The binder covers a surface of helix, strand and loop on the Coenzyme Q-binding protein COQ10 START domain-containing protein from Phenylobacterium, where nonpolar side chains lie among several positively charged ones. All structures and outcomes here are computed from models of the interface, not measured.

Target sequence: MKLSLAVLAAAGLASGASGALAQAYEAAPVVHAEATSGSAASVSASMDVAAPPAVVFATLRDCEHATSFMPRLISCKVLQKGPGDRWEIREHRLKGGLLKSEMRNVFRADFDAPRSLSFHRVAGDWKTSQGQWRLTPIDGGKGSHVAYHTDVAVNGPVPVSMVRSAVAKGMPEAMLALRRESVARAGRDKRS

Starting binder: PINIPGLTVELSRAPDGTRLFTFFVHDDDRDYVFTFPYPGDDKEEATSKMLEDLSLILFYGAR

The two are predicted to dock like this:
């Protein structure tokens, strides 16, 4: 055990590292928002996911099954596909609430699998929307650092405090939905 | 929790009985006013639902 103390310290460090990764994978998404003018916002979010970048990317790309795991999503349709599957035009229909009963967004998604998904609005209920998902391997490629950024304009002036509260309330739910589904898919892939 | 500095929420009714919620927000030396229908009577619930809609716009509008 004294030579084992040095080995136990190394084993303890390995156990500590595994525990730190487990805590990172369970940590709440980090979200930030800044309103830069009366009608524009910059939103960022990040989290760690216990799934490889390819699995997280496939989860983001999956239009057909998105309604089963994404909050408030009524439908996802692929309206147009680009050559080589490098981009799509997609339509989201979302269950609204107080502002509108249903919201629609038509956007172009450009795929750089498994590293990033870039997007911009082409039609819908939003004034402007563009941004990116970026996936970075962690944990030797078994996990992903997921970063989300968007610049969006809303119709009419929006107070900074309201944007920050909306992001704080709703963004973690959407990020956690992506995390849960990606982890579930990673578990299924290991059995295949 | 919902923490919007300078927020006041007023409940009123349209002539047809529709419940209306008016949001007054003072932020960065500006005053903002939003009014929308909501069938409940709970100001915090109405605020929560409004923020959920805005978060959908911020999240899905960017997707």
């Amino acid at each position: 055990m004294k030579l084992s103390l040095a080995v136990l310290a190394a084993a303890g460090l390995a156990s500590g590292a595994s525990g730190a990764l487990a805590q990172a994978y369970e940590a709440a998404p980090v979200v930030h928002a800044e309103a830069t003018s009366g009608s524009a916002a910059s939103v960022s979010a990040s989290m760690d996911v216990a799934a490889p970048p390819a699995v997280v990317f496939a989860t983001l790309r999956d239009c057909e099954h998105a309604t089963s795991f994404m909050p408030r999503l009524i439908s996802c349709k692929v309206l147009q596909k680009g050559p080589g599957d490098r981009w799509e035009i997609r339509e989201h229909r979302l269950k609204g609430g107080l502002l509108k009963s249903e919201m629609r967004n038509v956007f172009r998604a450009d795929f750089d699998a498994p590293r990033s998904l870039s997007f911009h609005r082409v039609a819908g209920d939003w004034k402007t929307s563009q941004g990116q998902w970026r996936l970075t391997p962690i944990d030797g490629g078994k996990g992903s650092h997921v970063a989300y950024h968007t610049d969006v304009a809303v119709n009419g002036p929006v107070p900074v405090s309201m944007v920050r509260s909306a992001v704080a309330k709703g963004m973690p739910e959407a990020m956690l939905a992506l995390r849960r589904e990606s982890v579930a898919r990673a578990g299924r892939d290991k059995r295949s | 929790p919902i923490n919007i500095p300078g927020l006041t929420v007023e409940l009123s009714r349209a002539p047809d009985g529709t419940r209306l919620f008016t949001f007054f927000v003072h932020d960065d030396d500006r005053d903002y006013v939003f009014t929308f229908p909501y069938p409940g009577d709970d100001k915090e619930e109405a605020t929560s639902k409004m923020l959920e809609d805005l978060s959908l716009i911020l999240f899905y509008g960017a997707r």

## Variant 1: F36L

Is the F36L variant predicted to be a poorer binder than the starting design? No, a roughly equivalent one.

In the binder's third strand, Phe36 rests on target Leu98, while leucine touches both Leu98 and Leu99. An aromatic ring seems unnecessary here. The starting design remains the current lead.

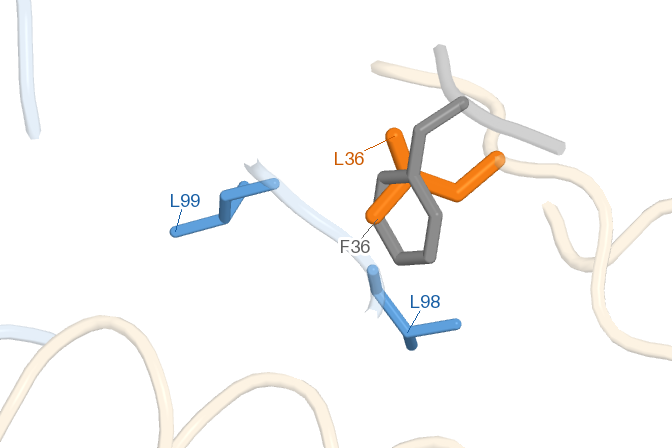
F36L beside target Leu98 and Leu99, with the old side chain gray, the new one orange and target residues blue. The close-ups each come from a single predicted structure, whose polar contacts are dashed; some don't hold up in repeat predictions, and the text doesn't count them.

## Variant 2: D27E

Is the D27E variant expected to bind less or more avidly than the current lead? More avidly.

Asp27, in the binder's second strand, lies against target Pro159 and hydrogen-bonds to the backbone of Val160 and Ser161. Glutamate keeps these contacts and adds a hydrogen bond to Ser161, so its longer reach probably helps. D27E is carried forward.

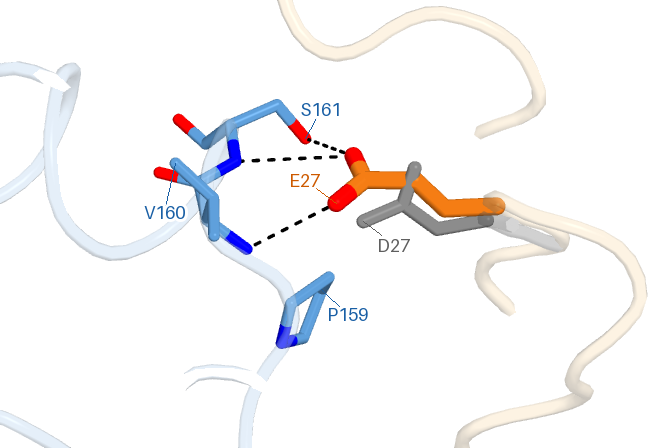
D27E near target Pro159, Val160 and Ser161, with the old binder overlaid on the new pose.

## Variant 3: F36P and E52D

Predicted gain, loss or no change from F36P with E52D? Loss.

Binder Pro36 only grazes target Leu98 and Leu99. In the binder's helix, shortening Glu52 to aspartate moves its salt bridge from target Arg72 to Lys169. The whole binder also shifts. Proline may disturb the strand, but neither substitution is tested alone, and the pair is dropped.

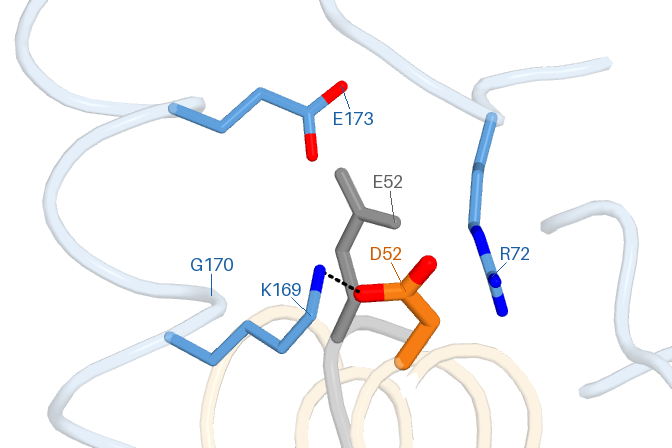
E52D near target Arg72 and Lys169.

## Variant 4: R63D

Is the R63D variant modelled as a poorer binder than the current lead? No, a comparable one.

The binder's terminal Arg63 has no lasting partner, whereas aspartate forms a salt bridge with target Lys100. However, the binder moves and its Phe59 leaves target Trp133 and Ala174, perhaps cancelling the benefit. The current lead stands.

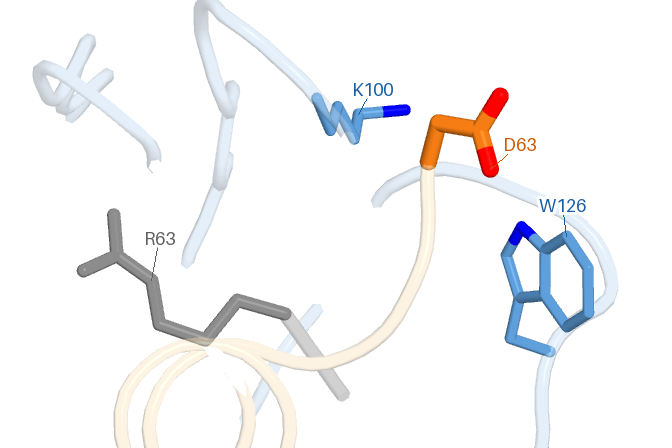
R63D with target Lys100 and Trp126, the old binder overlaid on the new pose.

## Variant 5: V33I and A62V

Should V33I with A62V make predicted binding less or more avid? Neither: it is about equally avid.

Binder position 33, in the third strand, makes no stable contact with either side chain. In the binder's tail, Ala62 brushes target Asn105, while valine reaches Phe119 and Tyr148. Binder Leu58 loses target Val152, possibly offsetting that packing. Neither substitution is kept.

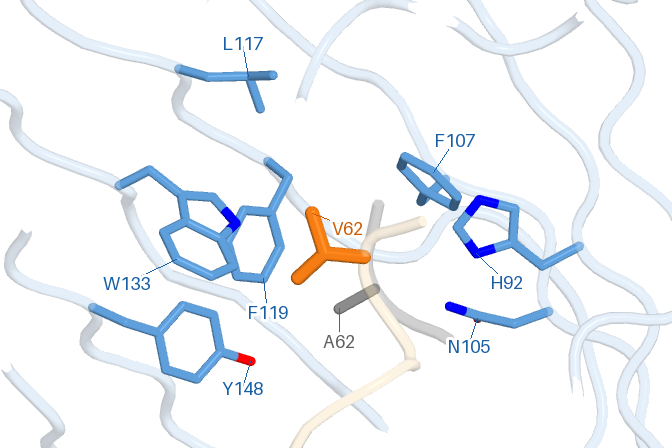
A62V among target Asn105, Phe119 and Tyr148.

## Variant 6: L54E

Gain, loss or no change in computed binding from L54E? Loss.

Leu54, in the binder's helix, nestles against target Leu98, Met162 and Ala166. Glutamate retains only Met162, and placing a charge in this nonpolar patch is probably costly. Leucine stays.

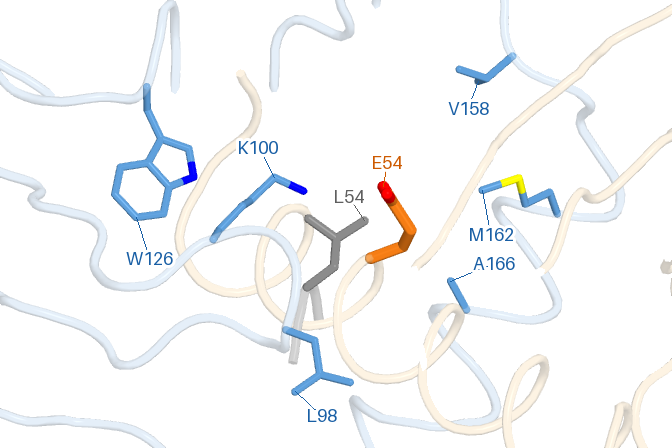
L54E with target Leu98, Met162 and Ala166.

## Variant 7: E52D and R63D

Is the variant with E52D and R63D predicted to be a poorer binder than the current lead? No, a better one.

Binder Asp52 trades the salt bridge with target Arg72 for one with Lys169, while its backbone hydrogen-bonds to Arg72. Binder Asp63 merely skims target Asn105. Since R63D alone changes little, Asp52 plausibly contributes, though it may need its partner. Both are carried forward.

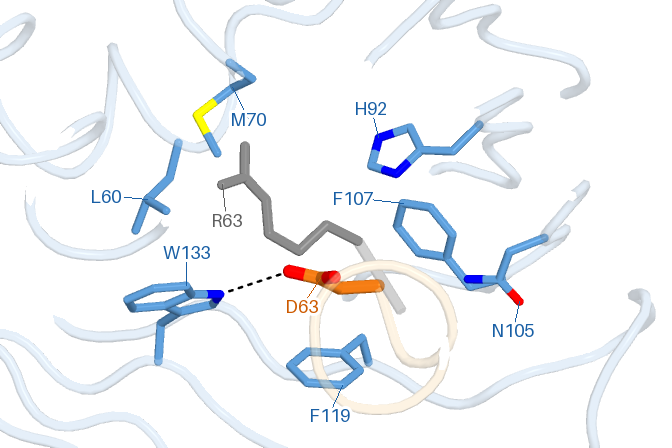
R63D near target His92, Asn105 and Trp133.

## Variant 8: D53L and G61Q

Is the variant with D53L and G61Q expected to bind less or more avidly? About equally avidly.

Asp53, in the binder's helix, hydrogen-bonds to the backbone of target Gly97, Leu98 and Leu99, which leucine's side chain cannot do. In the binder's tail, Gly61 makes little contact, but glutamine meets target Phe119, Ser129 and Val152 and hydrogen-bonds to Thr150. The effects may cancel, and neither substitution is kept.

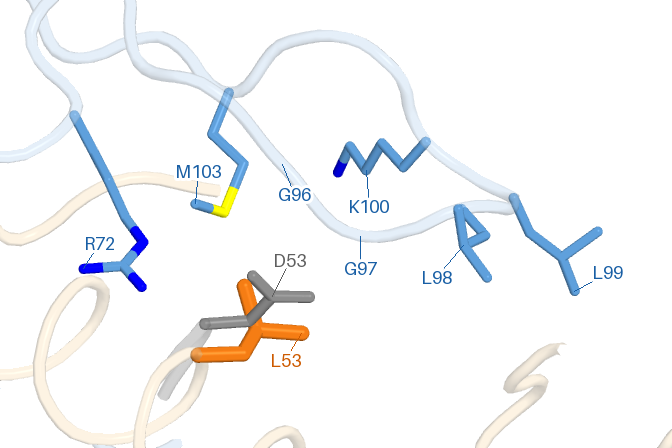
D53L beside target Gly97, Leu98 and Leu99.

## Variant 9: D63M

Predicted gain, loss or no change from D63M? Essentially no change.

Where binder Asp63 hardly reaches target Asn105, methionine contacts target Leu60, Met70, Trp133 and Leu178. The contacts do not explain why this added packing brings no advantage. Aspartate stays.

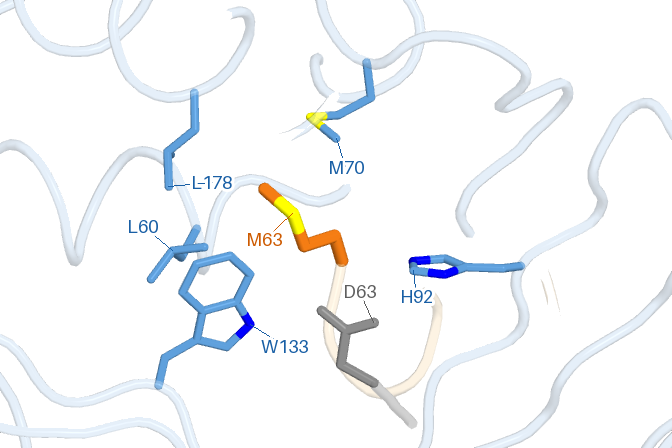
D63M among target Leu60, Met70, Trp133 and Leu178, with the old binder overlaid on the new pose.

## Variant 10: M50F

Is the M50F variant modelled as a poorer binder than the current lead? No, a similar one.

Met50, in the binder's helix, spans target Leu98 and Met162, while phenylalanine spans Leu99 and Met162. This looks like an even exchange of nonpolar contacts, and the current lead is unchanged.

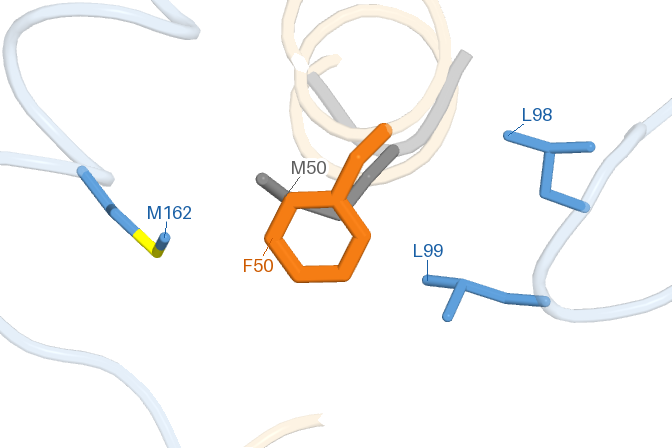
M50F with target Leu98, Leu99 and Met162.

## Variant 11: F36M and D63T

Do F36M and D63T together make computed binding less or more avid? It stays about equally avid.

Binder Met36 covers target Leu98 and Leu99 as phenylalanine does. Binder Thr63 exchanges a faint contact with target Asn105 for packing against Trp133 and a backbone hydrogen bond to His92. Both positions appear tolerant, and neither substitution is kept.

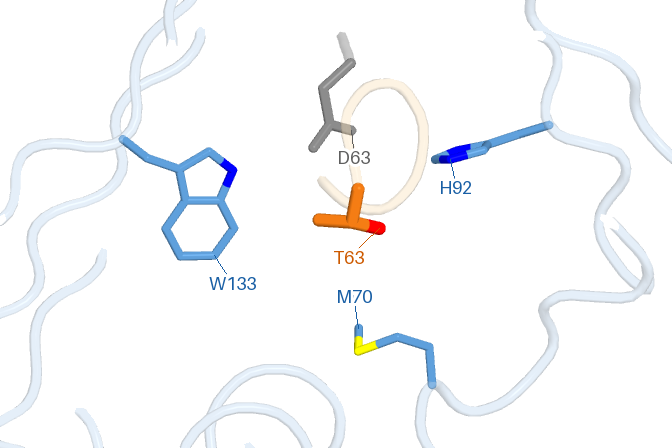
D63T near target Met70, His92 and Trp133, with the old binder overlaid on the new pose.

## Variant 12: F21V

Predicted gain, loss or no change from F21V? A large gain.

Phe21, in the binder's second strand, has no consistent target contact, but valine touches target Leu98. Binder Met50 also gains target Leu99, and binder Asp63 pairs backbones with target Arg104. The smaller side chain may let the binder settle better, although these contacts hardly explain so large an effect. F21V is carried forward.

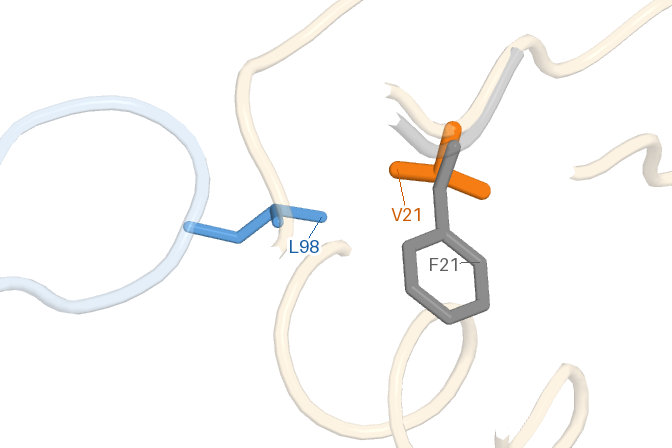
F21V beside target Leu98.

## Variant 13: D53G

Is the D53G variant predicted to be a poorer binder than the current lead? Yes, a poorer one.

Binder Asp53 forms a salt bridge with target Arg72 and hydrogen-bonds to the target's Gly97–Leu99 backbone. Glycine gives these up and only brushes Gly97 and Met103. Their loss probably matters; in Variant 8, leucine's packing or G61Q may compensate. Aspartate stays.

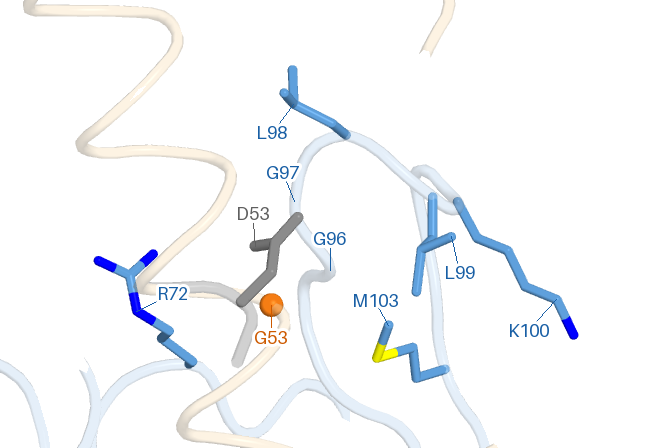
D53G with target Arg72, Gly97, Leu98 and Leu99.

## Variant 14: Y32M

Is the Y32M variant expected to bind less or more avidly than the current lead? Less avidly.

Tyr32, in the binder's third strand, lies across target Pro157, Val158 and Pro159. Methionine reaches only Pro159, and binder Phe34 loses target Met162. A flat ring likely suits this proline-rich loop better than a flexible chain. Tyrosine stays.

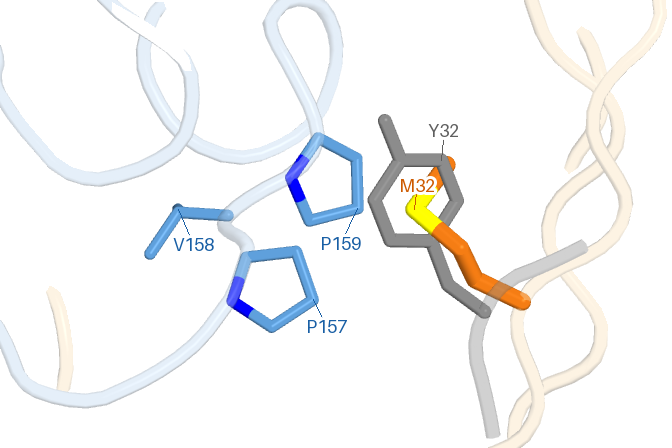
Y32M against target Pro157, Val158 and Pro159.

## Variant 15: F34W and I57M

Gain, loss or no change in modelled binding from F34W with I57M? A large loss.

In the binder's third strand, Trp34 keeps phenylalanine's contacts with target Pro159 and Met162. In its helix, Met57 keeps isoleucine's contacts with target Met103 and Trp126 and adds Leu99, which binder Met50 loses. Crowding is possible, but the contacts neither explain the drop nor single out a substitution. Both are discarded.

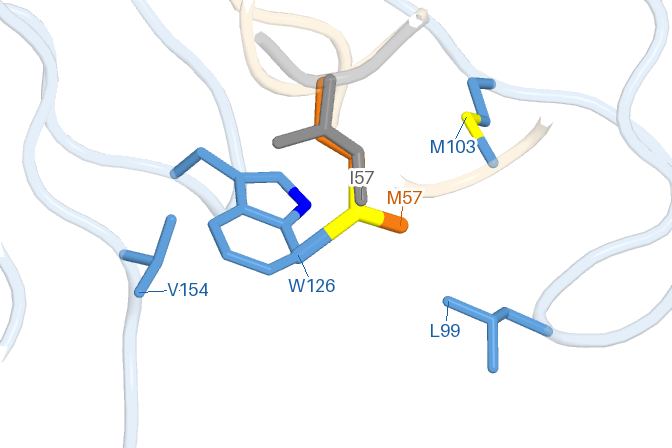
I57M near target Leu99, Met103 and Trp126.

## Variant 16: M50L and S55F

Is the variant with M50L and S55F predicted to be a poorer binder than the current lead? No, a better one.

In the binder's helix, Ser55 touches only target Ala166, while phenylalanine also covers Gly170, Met171 and Ala174. Binder Leu50 keeps target Met162 but releases Leu98 and Leu99. Broader nonpolar cover of the target helix may explain the gain, though neither substitution is tested alone. Both are carried forward.

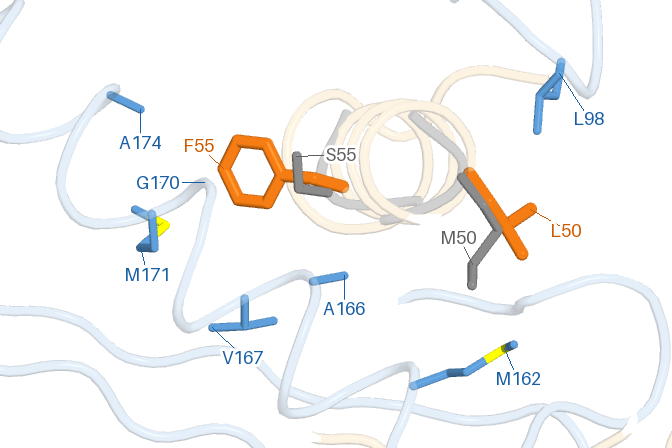
S55F and M50L with target Met162, Ala166, Gly170, Met171 and Ala174.

## What the target favors

The best design carries F21V, D27E, M50L, E52D, S55F and R63D. It is predicted to bind far better than the start, with a confidently modelled interface.

Final binder: PINIPGLTVELSRAPDGTRLVTFFVHEDDRDYVFTFPYPGDDKEEATSKLLDDLFLILFYGAD

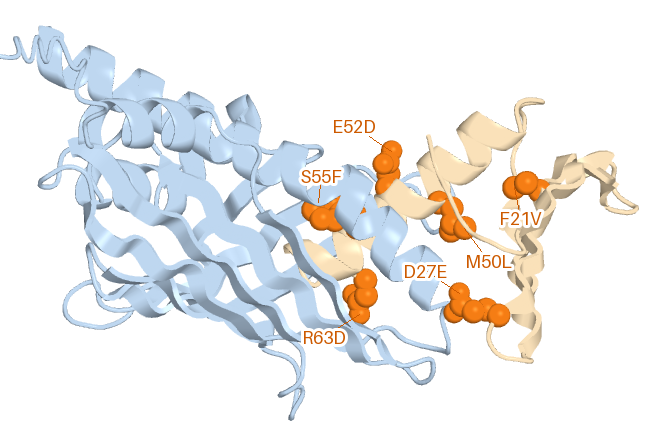
The final complex, with the target pale blue, the binder pale orange and substituted side chains as orange spheres.

Along the target's Pro157–Ser161 stretch, the predictions favor an aromatic ring at binder position 32 and a hydrogen-bonding glutamate at 27. In the binder's helix, they favor short acids at 52 and 53, facing target Lys169, Arg72 and the Gly97–Leu99 backbone. Nonpolar binder residues suit the target helix: Leu54, and Leu50 together with Phe55. Valine is strongly preferred to phenylalanine at binder position 21, although its direct contact does not persist in the final model.

Binder position 36 accepts several nonpolar side chains, and extra packing at 62 or 63 brings no clear reward. The predictions disfavor glutamate at binder position 54, glycine at 53 and methionine at 32, as well as F36P paired with E52D and, especially, F34W paired with I57M.